Swapping side chains on a minibinder for a DUF402 protein

The target is a DUF402 domain-containing protein from Microbacterium, possibly one domain of it: MPVEASERPPVGTKVEFRWRKWDGSTHWVHECVYLGSDEWGDWFGQRGGWRSDRPGRSVVVVEDNVMLLPPSGDHVLTMNARPHPTRVYIDIAWDARWSGGEPTGIDMDLDVVDQETRGVYIDDEDEWQEHRVLYGYPLDLVEKLEALTADLFAAVTAHEPPYDPATAAHWLARLVDSTGDPATAER

The starting design is a 68-residue minibinder: MEYILSEKHLKEAEKIARRFGLKDEDIFGYPFTFTFGPDDPDIDPDVEYTVYVKYDKETDEYEFLVEQ

Structure prediction before any mutation:
Amino acid sequence: MPVEASERPPVGTKVEFRWRKWDGSTHWVHECVYLGSDEWGDWFGQRGGWRSDRPGRSVVVVEDNVMLLPPSGDHVLTMNARPHPTRVYIDIAWDARWSGGEPTGIDMDLDVVDQETRGVYIDDEDEWQEHRVLYGYPLDLVEKLEALTADLFAAVTAHEPPYDPATAAHWLARLVDSTGDPATAER
Amino acid sequence: MEYILSEKHLKEAEKIARRFGLKDEDIFGYPFTFTFGPDDPDIDPDVEYTVYVKYDKETDEYEFLVEQ
Repeated sequence: MPVEASERPPVGTKVEFRWRKWDGSTHWVHECVYLGSDEWGDWFGQRGGWRSDRPGRSVVVVEDNVMLLPPSGDHVLTMNARPHPTRVYIDIAWDARWSGGEPTGIDMDLDVVDQETRGVYIDDEDEWQEHRVLYGYPLDLVEKLEALTADLFAAVTAHEPPYDPATAAHWLARLVDSTGDPATAER
Repeated sequence: MEYILSEKHLKEAEKIARRFGLKDEDIFGYPFTFTFGPDDPDIDPDVEYTVYVKYDKETDEYEFLVEQ
């Protein structure tokens, strides 16, 4: 079912994108802003200088990025502003959705990456294969996520919307319009 | 003295760098940095380690310098 825009916070609202691991433990938490939605889902962004944290790790994000949470809830797309060498970083996910007023999801290890020098590749495939056996993932979920990963690899390679540079440019501009100068954000 | 990253931490540092962004830096001037801190069982709980990252986009290679 599509989610109506009125059930989301206003564009420009600061939120935390909260990841969990398969066992329920806290993973990355991204300081971000809600940018609104389109036919592909809900969009979020981080400005350079903002933070991403997990237990024992603390990062200051270098380049602006935008994130897409599709209604399918089975992946989250991140697209980075130039000159970041990683154009696209897709986390394969499960049950990624709004929960309790914030975006959340389960990190399912596999990633689809489009990197300047290396091109498009699938990351952590060995870890995925070990975990599907170790944790006993339902077979239908494994088949779905592997098929999805292959489809995403092809879509990113072909620059199909929303995984294309033009879509990234559009939402990166919305991020700038929504956030302004970092110094004024402290008012 | 530099802290030498374990194989586990090197793999994670590379993933962090790929995910959260690097400039194409040839030297460790104003590089991308992040910290390893307490709550990691393989890190000294009394210190916070700063990881400086250099990325060579021609070879897709990362180099790390770790300081406390």

The site is mostly strands and loops. The binder's first helix sets I16 and F20 against a patch formed by the target's W28, H30, S52 and V59, while its charged residues pair with the target's R54, R57, D91 and D124. The binder's first strand and the following loop run alongside target residues G56 to V59.

All structures and binding outcomes here are computed, not measured. Each mutant is built on and compared with the baseline, the best design so far.

The modeled complex suggests that F36L leaves binding about unchanged. F36, in the binder loop after the first strand, rests against the target's R57, and the smaller leucine makes no steady contact. The ring's contribution appears modest, and the starting design remains the baseline.

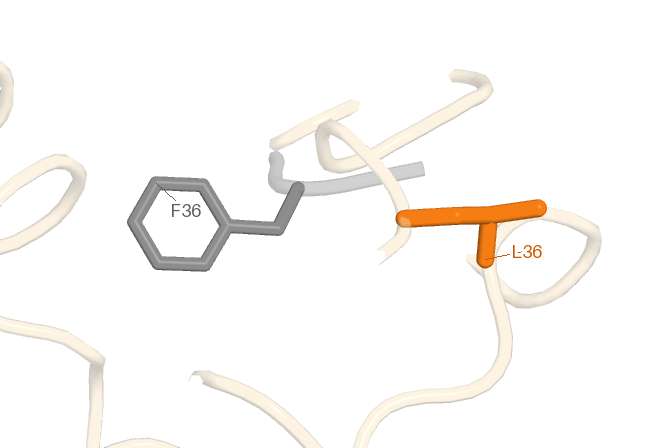
F36L, with the old binder laid onto the new pose, the old side chain gray and the new one orange; target residues, blue in these close-ups, are too distant to be drawn. The close-ups each come from a single predicted structure, whose polar contacts are dashed; the text goes by what most predictions agree on, which may be fewer bonds.

Should I4K, Y30E and T33S be made together, recognition of the target is predicted to improve. Binder positions 4 and 30 lie in loops and 33 in the first strand. None touches the target steadily before or after, so the contacts don't explain the gain. All three swaps enter the baseline.

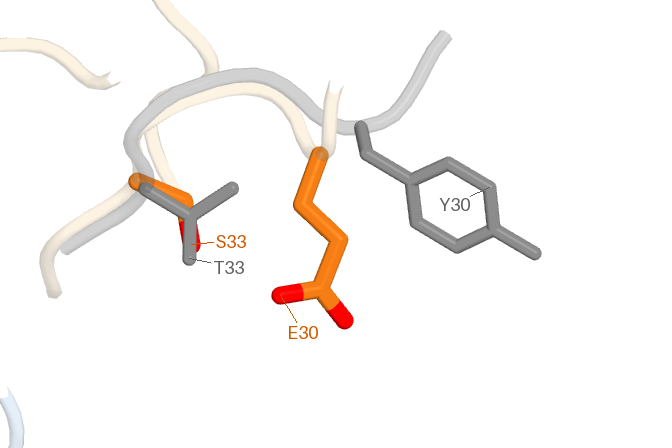
T33S and Y30E, with no target residue near enough to draw.

The predicted affinity conferred by I16V, K23L and E58Y trails the baseline's. On the binder's helix, the shorter valine still meets the target's W28 but no longer reaches R57. In the loops, L23 gives up lysine's contact with target V62, and Y58 loses a faint one with T117. Thinner packing is a plausible cause, though no single swap can be blamed.

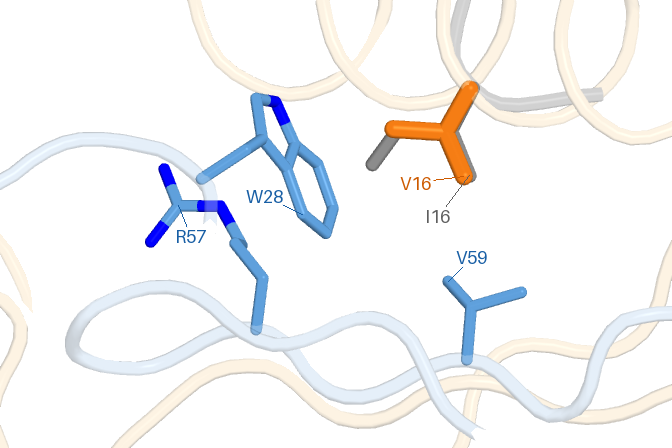
I16V, shown with target residues W28, R57 and V59.

Relative to the baseline, F20I is predicted to bind worse. The binder's phenylalanine lies against the target's W28, H30, S52 and V59, and isoleucine retains only V59. Its backbone hydrogen bond also moves from target V62 to H84. Both side chains are hydrophobic, so this patch probably needs the reach and flat face of a ring.

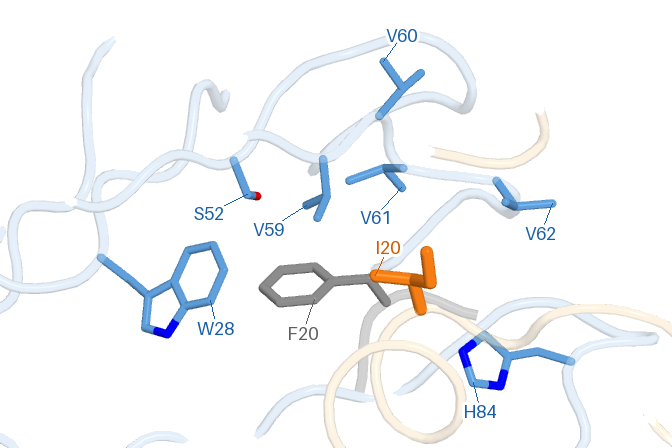
F20I among target residues including W28, S52, V59, V62 and H84.

A quick pass on A13L suggests it hurts predicted binding. This helix position has no steady target contact either way, yet the binder's F32 and F34 come off the target's V62 and V59, and binder T35 loses its backbone bond to S58. The extra bulk may nudge the binder's own strand out of place.

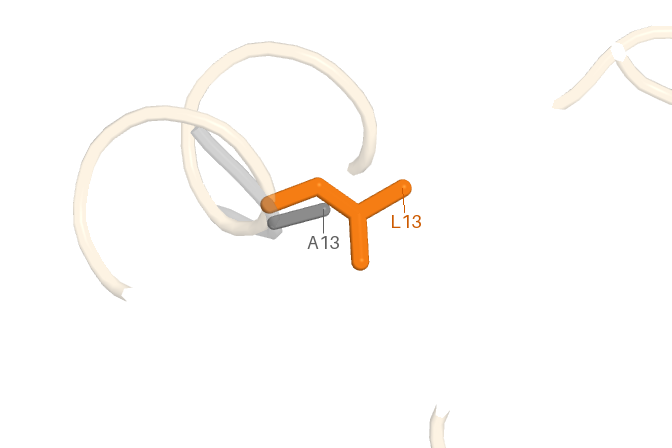
A13L, with no target residue within drawing range.

In the model, K23F neither tightens nor loosens binding appreciably. Just past the binder's helix, lysine leans on the target's V62, whereas phenylalanine settles against H84 and P85. Elsewhere, binder K57 gains a salt bridge with target E116 and binder Y55 leaves P85. It looks like an even trade, and the baseline stands.

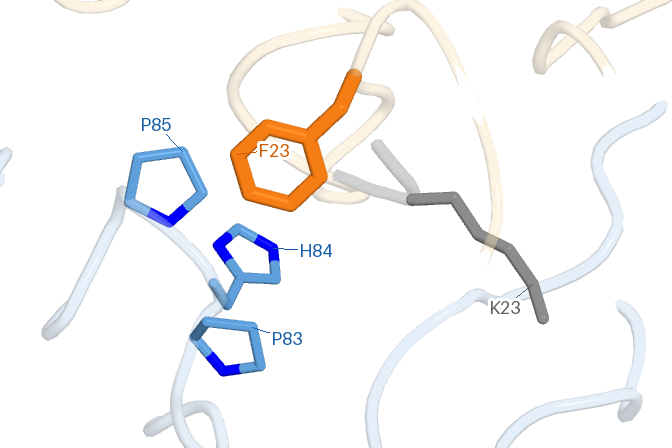
K23F beside the target's P83, H84 and P85, with the old binder laid onto the new pose.

With F20R, recognition is expected to deteriorate sharply. The arginine keeps contact with the target's H30, reaches V61 and hydrogen-bonds to Q46 and T78, but it abandons W28, S52 and V59. The binder's F32 and F34 also slip off their valine partners. New polar bonds seem a poor return for putting a charge where the ring was packed.

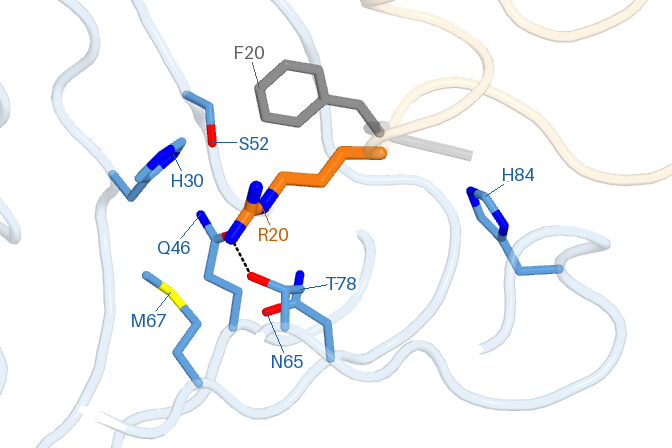
F20R with nearby target residues, including H30, Q46, S52 and T78.

The computed affinity of the mutant with E12S, G37T, K57Q and D60I falls far below the baseline's. The binder's E12 forms salt bridges with the target's R54 and R57, while serine manages only a hydrogen bond to R57. Binder D40 loses its salt bridge to that arginine too. T37 adds contacts with target G56 and R57, Q57 loses a backbone bond to T117, and I60 touches T117 as aspartate did. Lost charge pairing may matter most, but the swaps aren't separated.

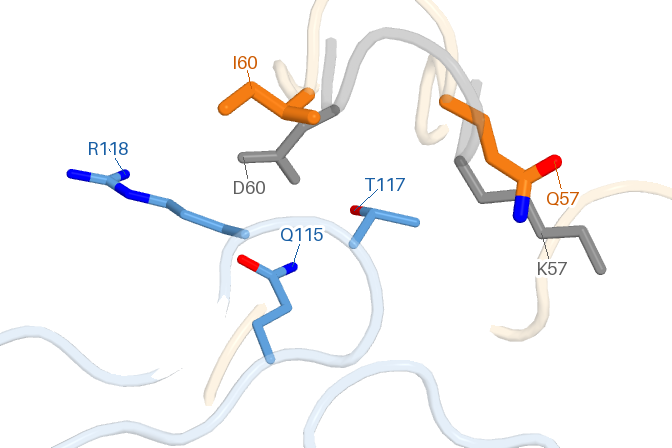
D60I and K57Q near the target's Q115, T117 and R118.

The mutant combining L10K, K23F, T35K and I43L is predicted to bind better than the baseline. Binder T35 bonds to the backbone of the target's S58, whereas K35 pairs with the backbone of G56, rests against it and makes a backbone hydrogen bond to R57. F23 moves from target V62 to P85, and positions 10 and 43 stay clear of the target.

The binder's R18 also gains a salt bridge with target D123, and its L22 and E30 take up contact with V59 and V62 as F34 and F32 let go. This resettling may be what helps. K23F was neutral alone, and the credit belongs to the set, which is carried forward.

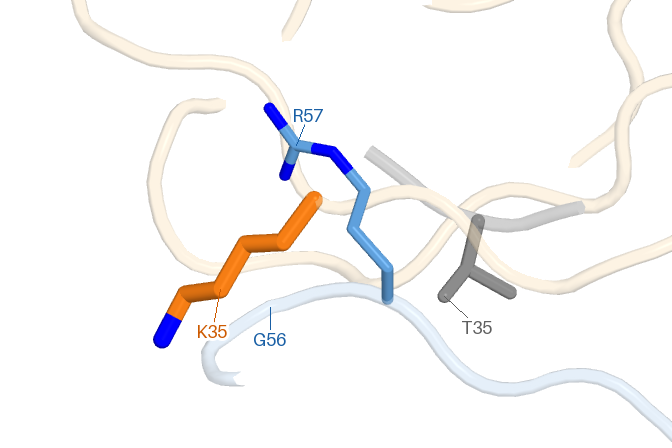
T35K next to the target's G56 and R57, with the old binder laid onto the new pose.

At a glance, R19K seems to hurt computed binding. Lysine at this binder helix position preserves the contact with the target's Y89 and the salt bridge with D91, but not arginine's hydrogen bond to T78. Binder L22 and E30 also lose their valine contacts, and F23 shifts from P85 to V62. Either the missing bond or that rearrangement could account for the drop.

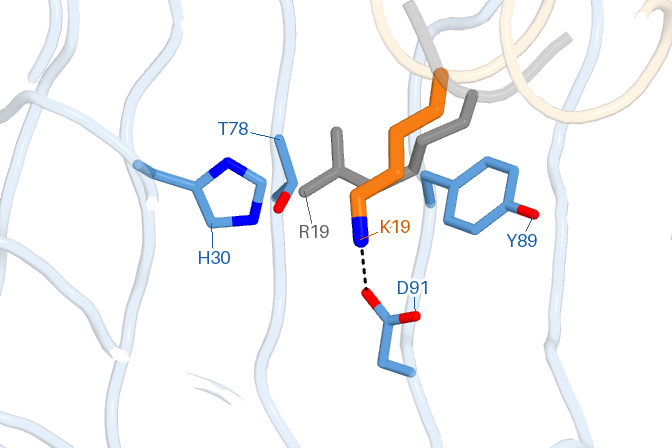
R19K with the target's H30, T78, Y89 and D91.

The modeled complex suggests that E12Q, K15Y, R19W and L22F together loosen binding greatly. The aromatic side chains do find partners on the target: Y15 meets W28 and Y89, W19 meets H30, T78 and Y89, and F22 spans V59 and V62. But the binder's helix forfeits its salt bridges to R54, R57, D124 and D91, and binder F20 loses touch with H30. Added packing apparently cannot replace complementary charge here.

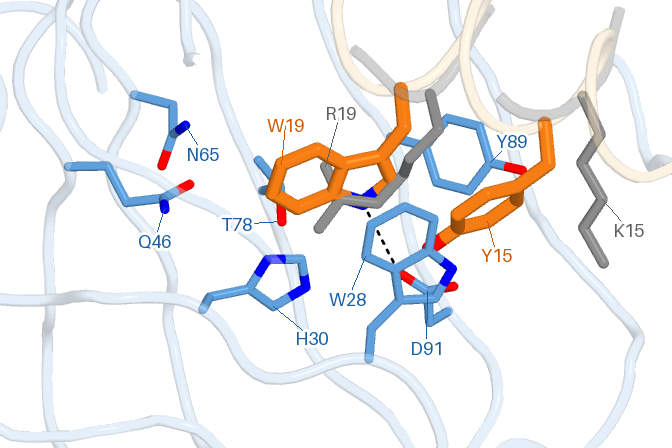
R19W and K15Y among target residues including W28, H30, T78, Y89 and D91.

Should E12Q, R19Y and F34L be combined, recognition is predicted to deteriorate. The binder's Q12 offers the target's R57 only a neutral hydrogen bond. Y19 lies against H30 and Y89 and still bonds to T78, but cannot form a salt bridge with D91. L34 touches R57 just as phenylalanine did. Since the T78 bond survives, the missing charges are likelier culprits.

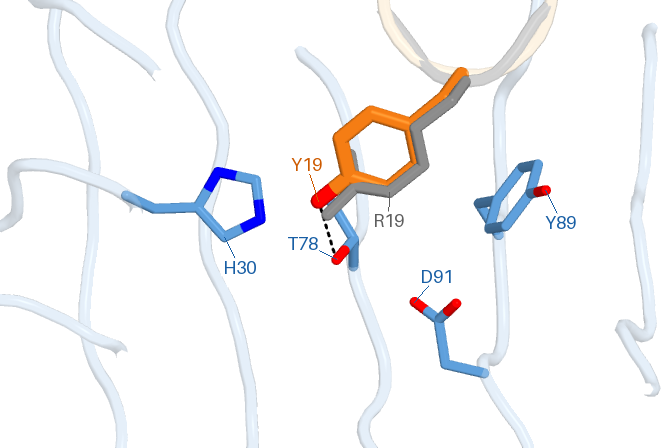
R19Y alongside the target's H30, T78, Y89 and D91.

The modeled affinity conferred by K11Q, E12Q, R18I and F20T trails the baseline's by a wide margin. All four sit in the binder's helix. Q11 loses a glancing contact with the target's D126, and Q12 again lacks the salt bridges. I18 keeps a backbone bond to target T86 but drops Y121 and D123, while T20 covers only V59 of the ring's patch. The result fits the earlier losses at position 20, without isolating that swap.

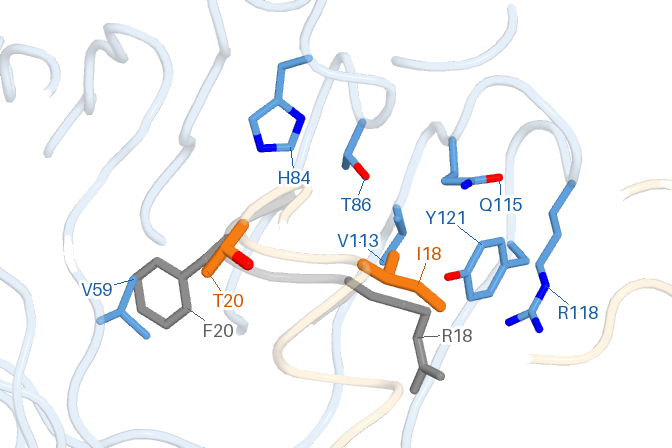
R18I and F20T with target residues including V59, H84, T86, R118 and Y121.

Relative to the baseline, P41E is expected to bind about the same. Neither residue at this binder loop position contacts the target steadily, and the loss of binder R18's hydrogen bond to target Y121 has no evident cost. The swap is not kept.

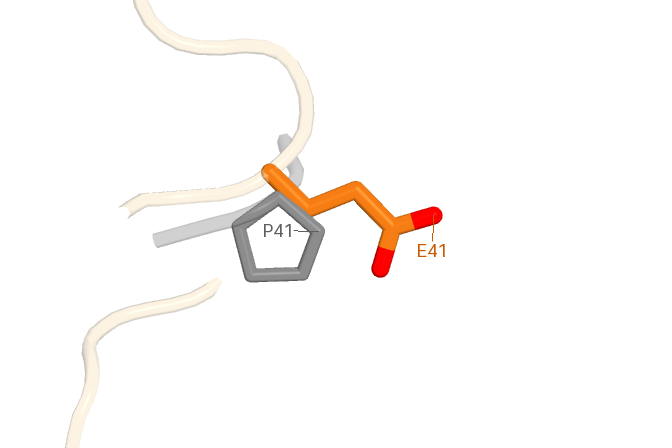
P41E, too far from the target for any of its residues to appear.

A quick look at H9S suggests it helps predicted binding. Neither histidine nor serine at this binder helix position has a steady target contact. The only reported change is that binder R18 again loses its bond to target Y121, so the contacts leave the gain unexplained. H9S joins the baseline.

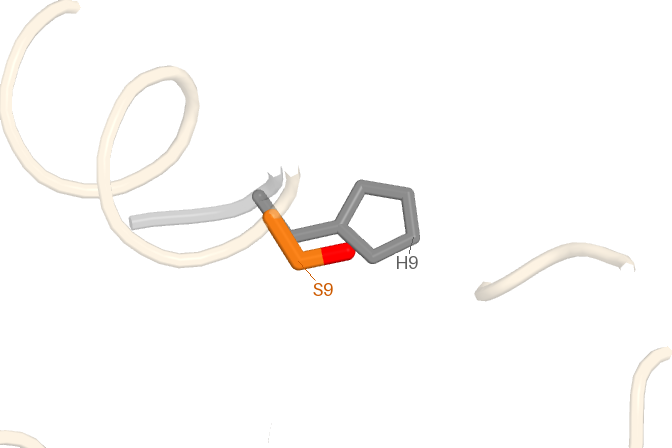
H9S, with no target residue close enough to show.

The model suggests that L22W loosens binding. In the loop after the binder's helix, tryptophan keeps leucine's contact with the target's V59 and adds V62. Next door, however, binder F20 loses its backbone bond to target H84 and picks up V61. The bulky indole may shift its neighbor, so touching more of the target need not help.

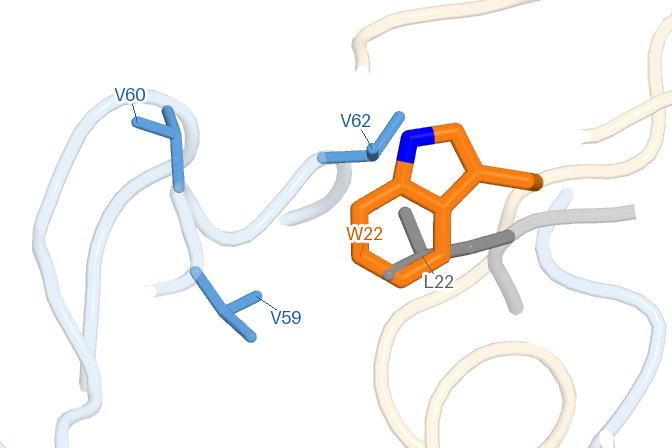
L22W against the target's V59, V60 and V62.

With R19K, E25D, V47E and T59N, recognition is predicted to continue about unaltered, and the baseline stays. The three binder loop swaps cost only a faint contact between position 25 and the target's T117. K19 holds target Y89 and D91 as arginine does. This baseline's R19 already lacks the T78 bond, which may be why lysine is tolerated now, though the other swaps could be masking a cost.

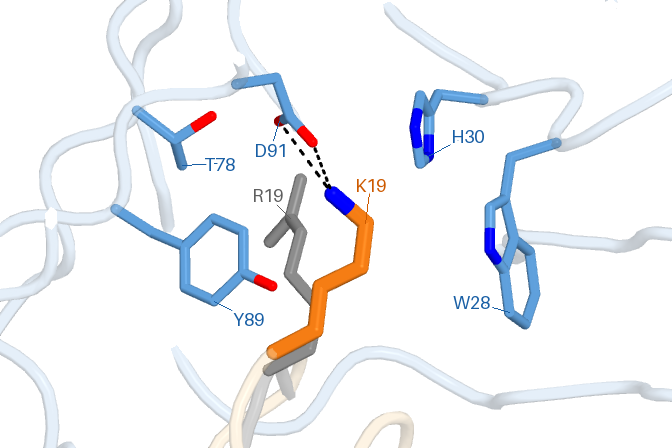
R19K near the target's W28, H30, T78, Y89 and D91.

The predicted affinity conferred by K11M, F20D and G21S is far below the baseline's. Methionine cannot keep binder K11's salt bridge with the target's D126. D20 retains only V59, losing W28, H30, S52 and the backbone bond to H84, while S21 merely grazes V62 and H84. A short acid is presumably a poor fit for this largely nonpolar patch, though the swaps share the blame.

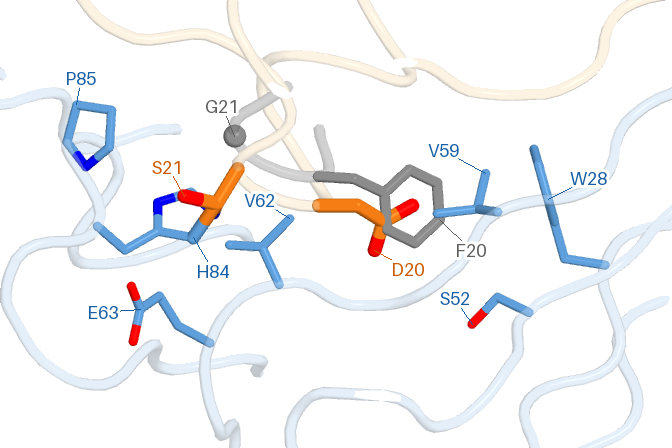
F20D and G21S with target residues including W28, S52, V59, V62 and H84.

The best design overall is the H9S mutant, which also carries I4K, L10K, K23F, Y30E, T33S, T35K and I43L. It is predicted to bind far better than the start, with a confidently modeled interface.

Its sequence is: MEYKLSEKSKKEAEKIARRFGLFDEDIFGEPFSFKFGPDDPDLDPDVEYTVYVKYDKETDEYEFLVEQ

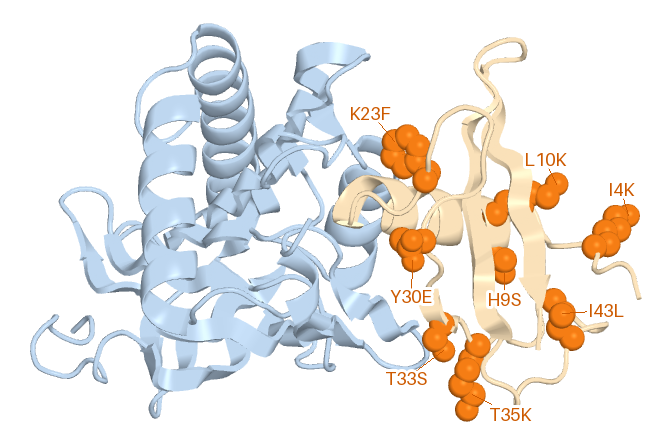
The final complex, with the target pale blue, the binder pale orange and the side chains that differ from the start as orange spheres.

For this target, the predictions favor a phenylalanine at binder position 20, covering the target's W28, H30, S52 and V59, with I16 beside it reaching W28 and R57. Around that core they favor matched charges: an acid at binder position 12 for R54 and R57, and a base at 19, preferably arginine, for Y89 and D91. The binder's K11, K15 and R18 meet the target's acidic D126, E127 and D123. Most evidence for these charges comes from combined swaps.

The rest of the modeled interface is compact packing, with binder L22 and F32 on target V59, F23 on P85, E30 on V62 and F34 on R57, plus backbone pairing from binder S33 and K35 to target S58 and G56. The predictions argue against replacing the ring at 20, adding bulk at 13 or 22, and trading the helix's salt bridges for neutral or aromatic side chains.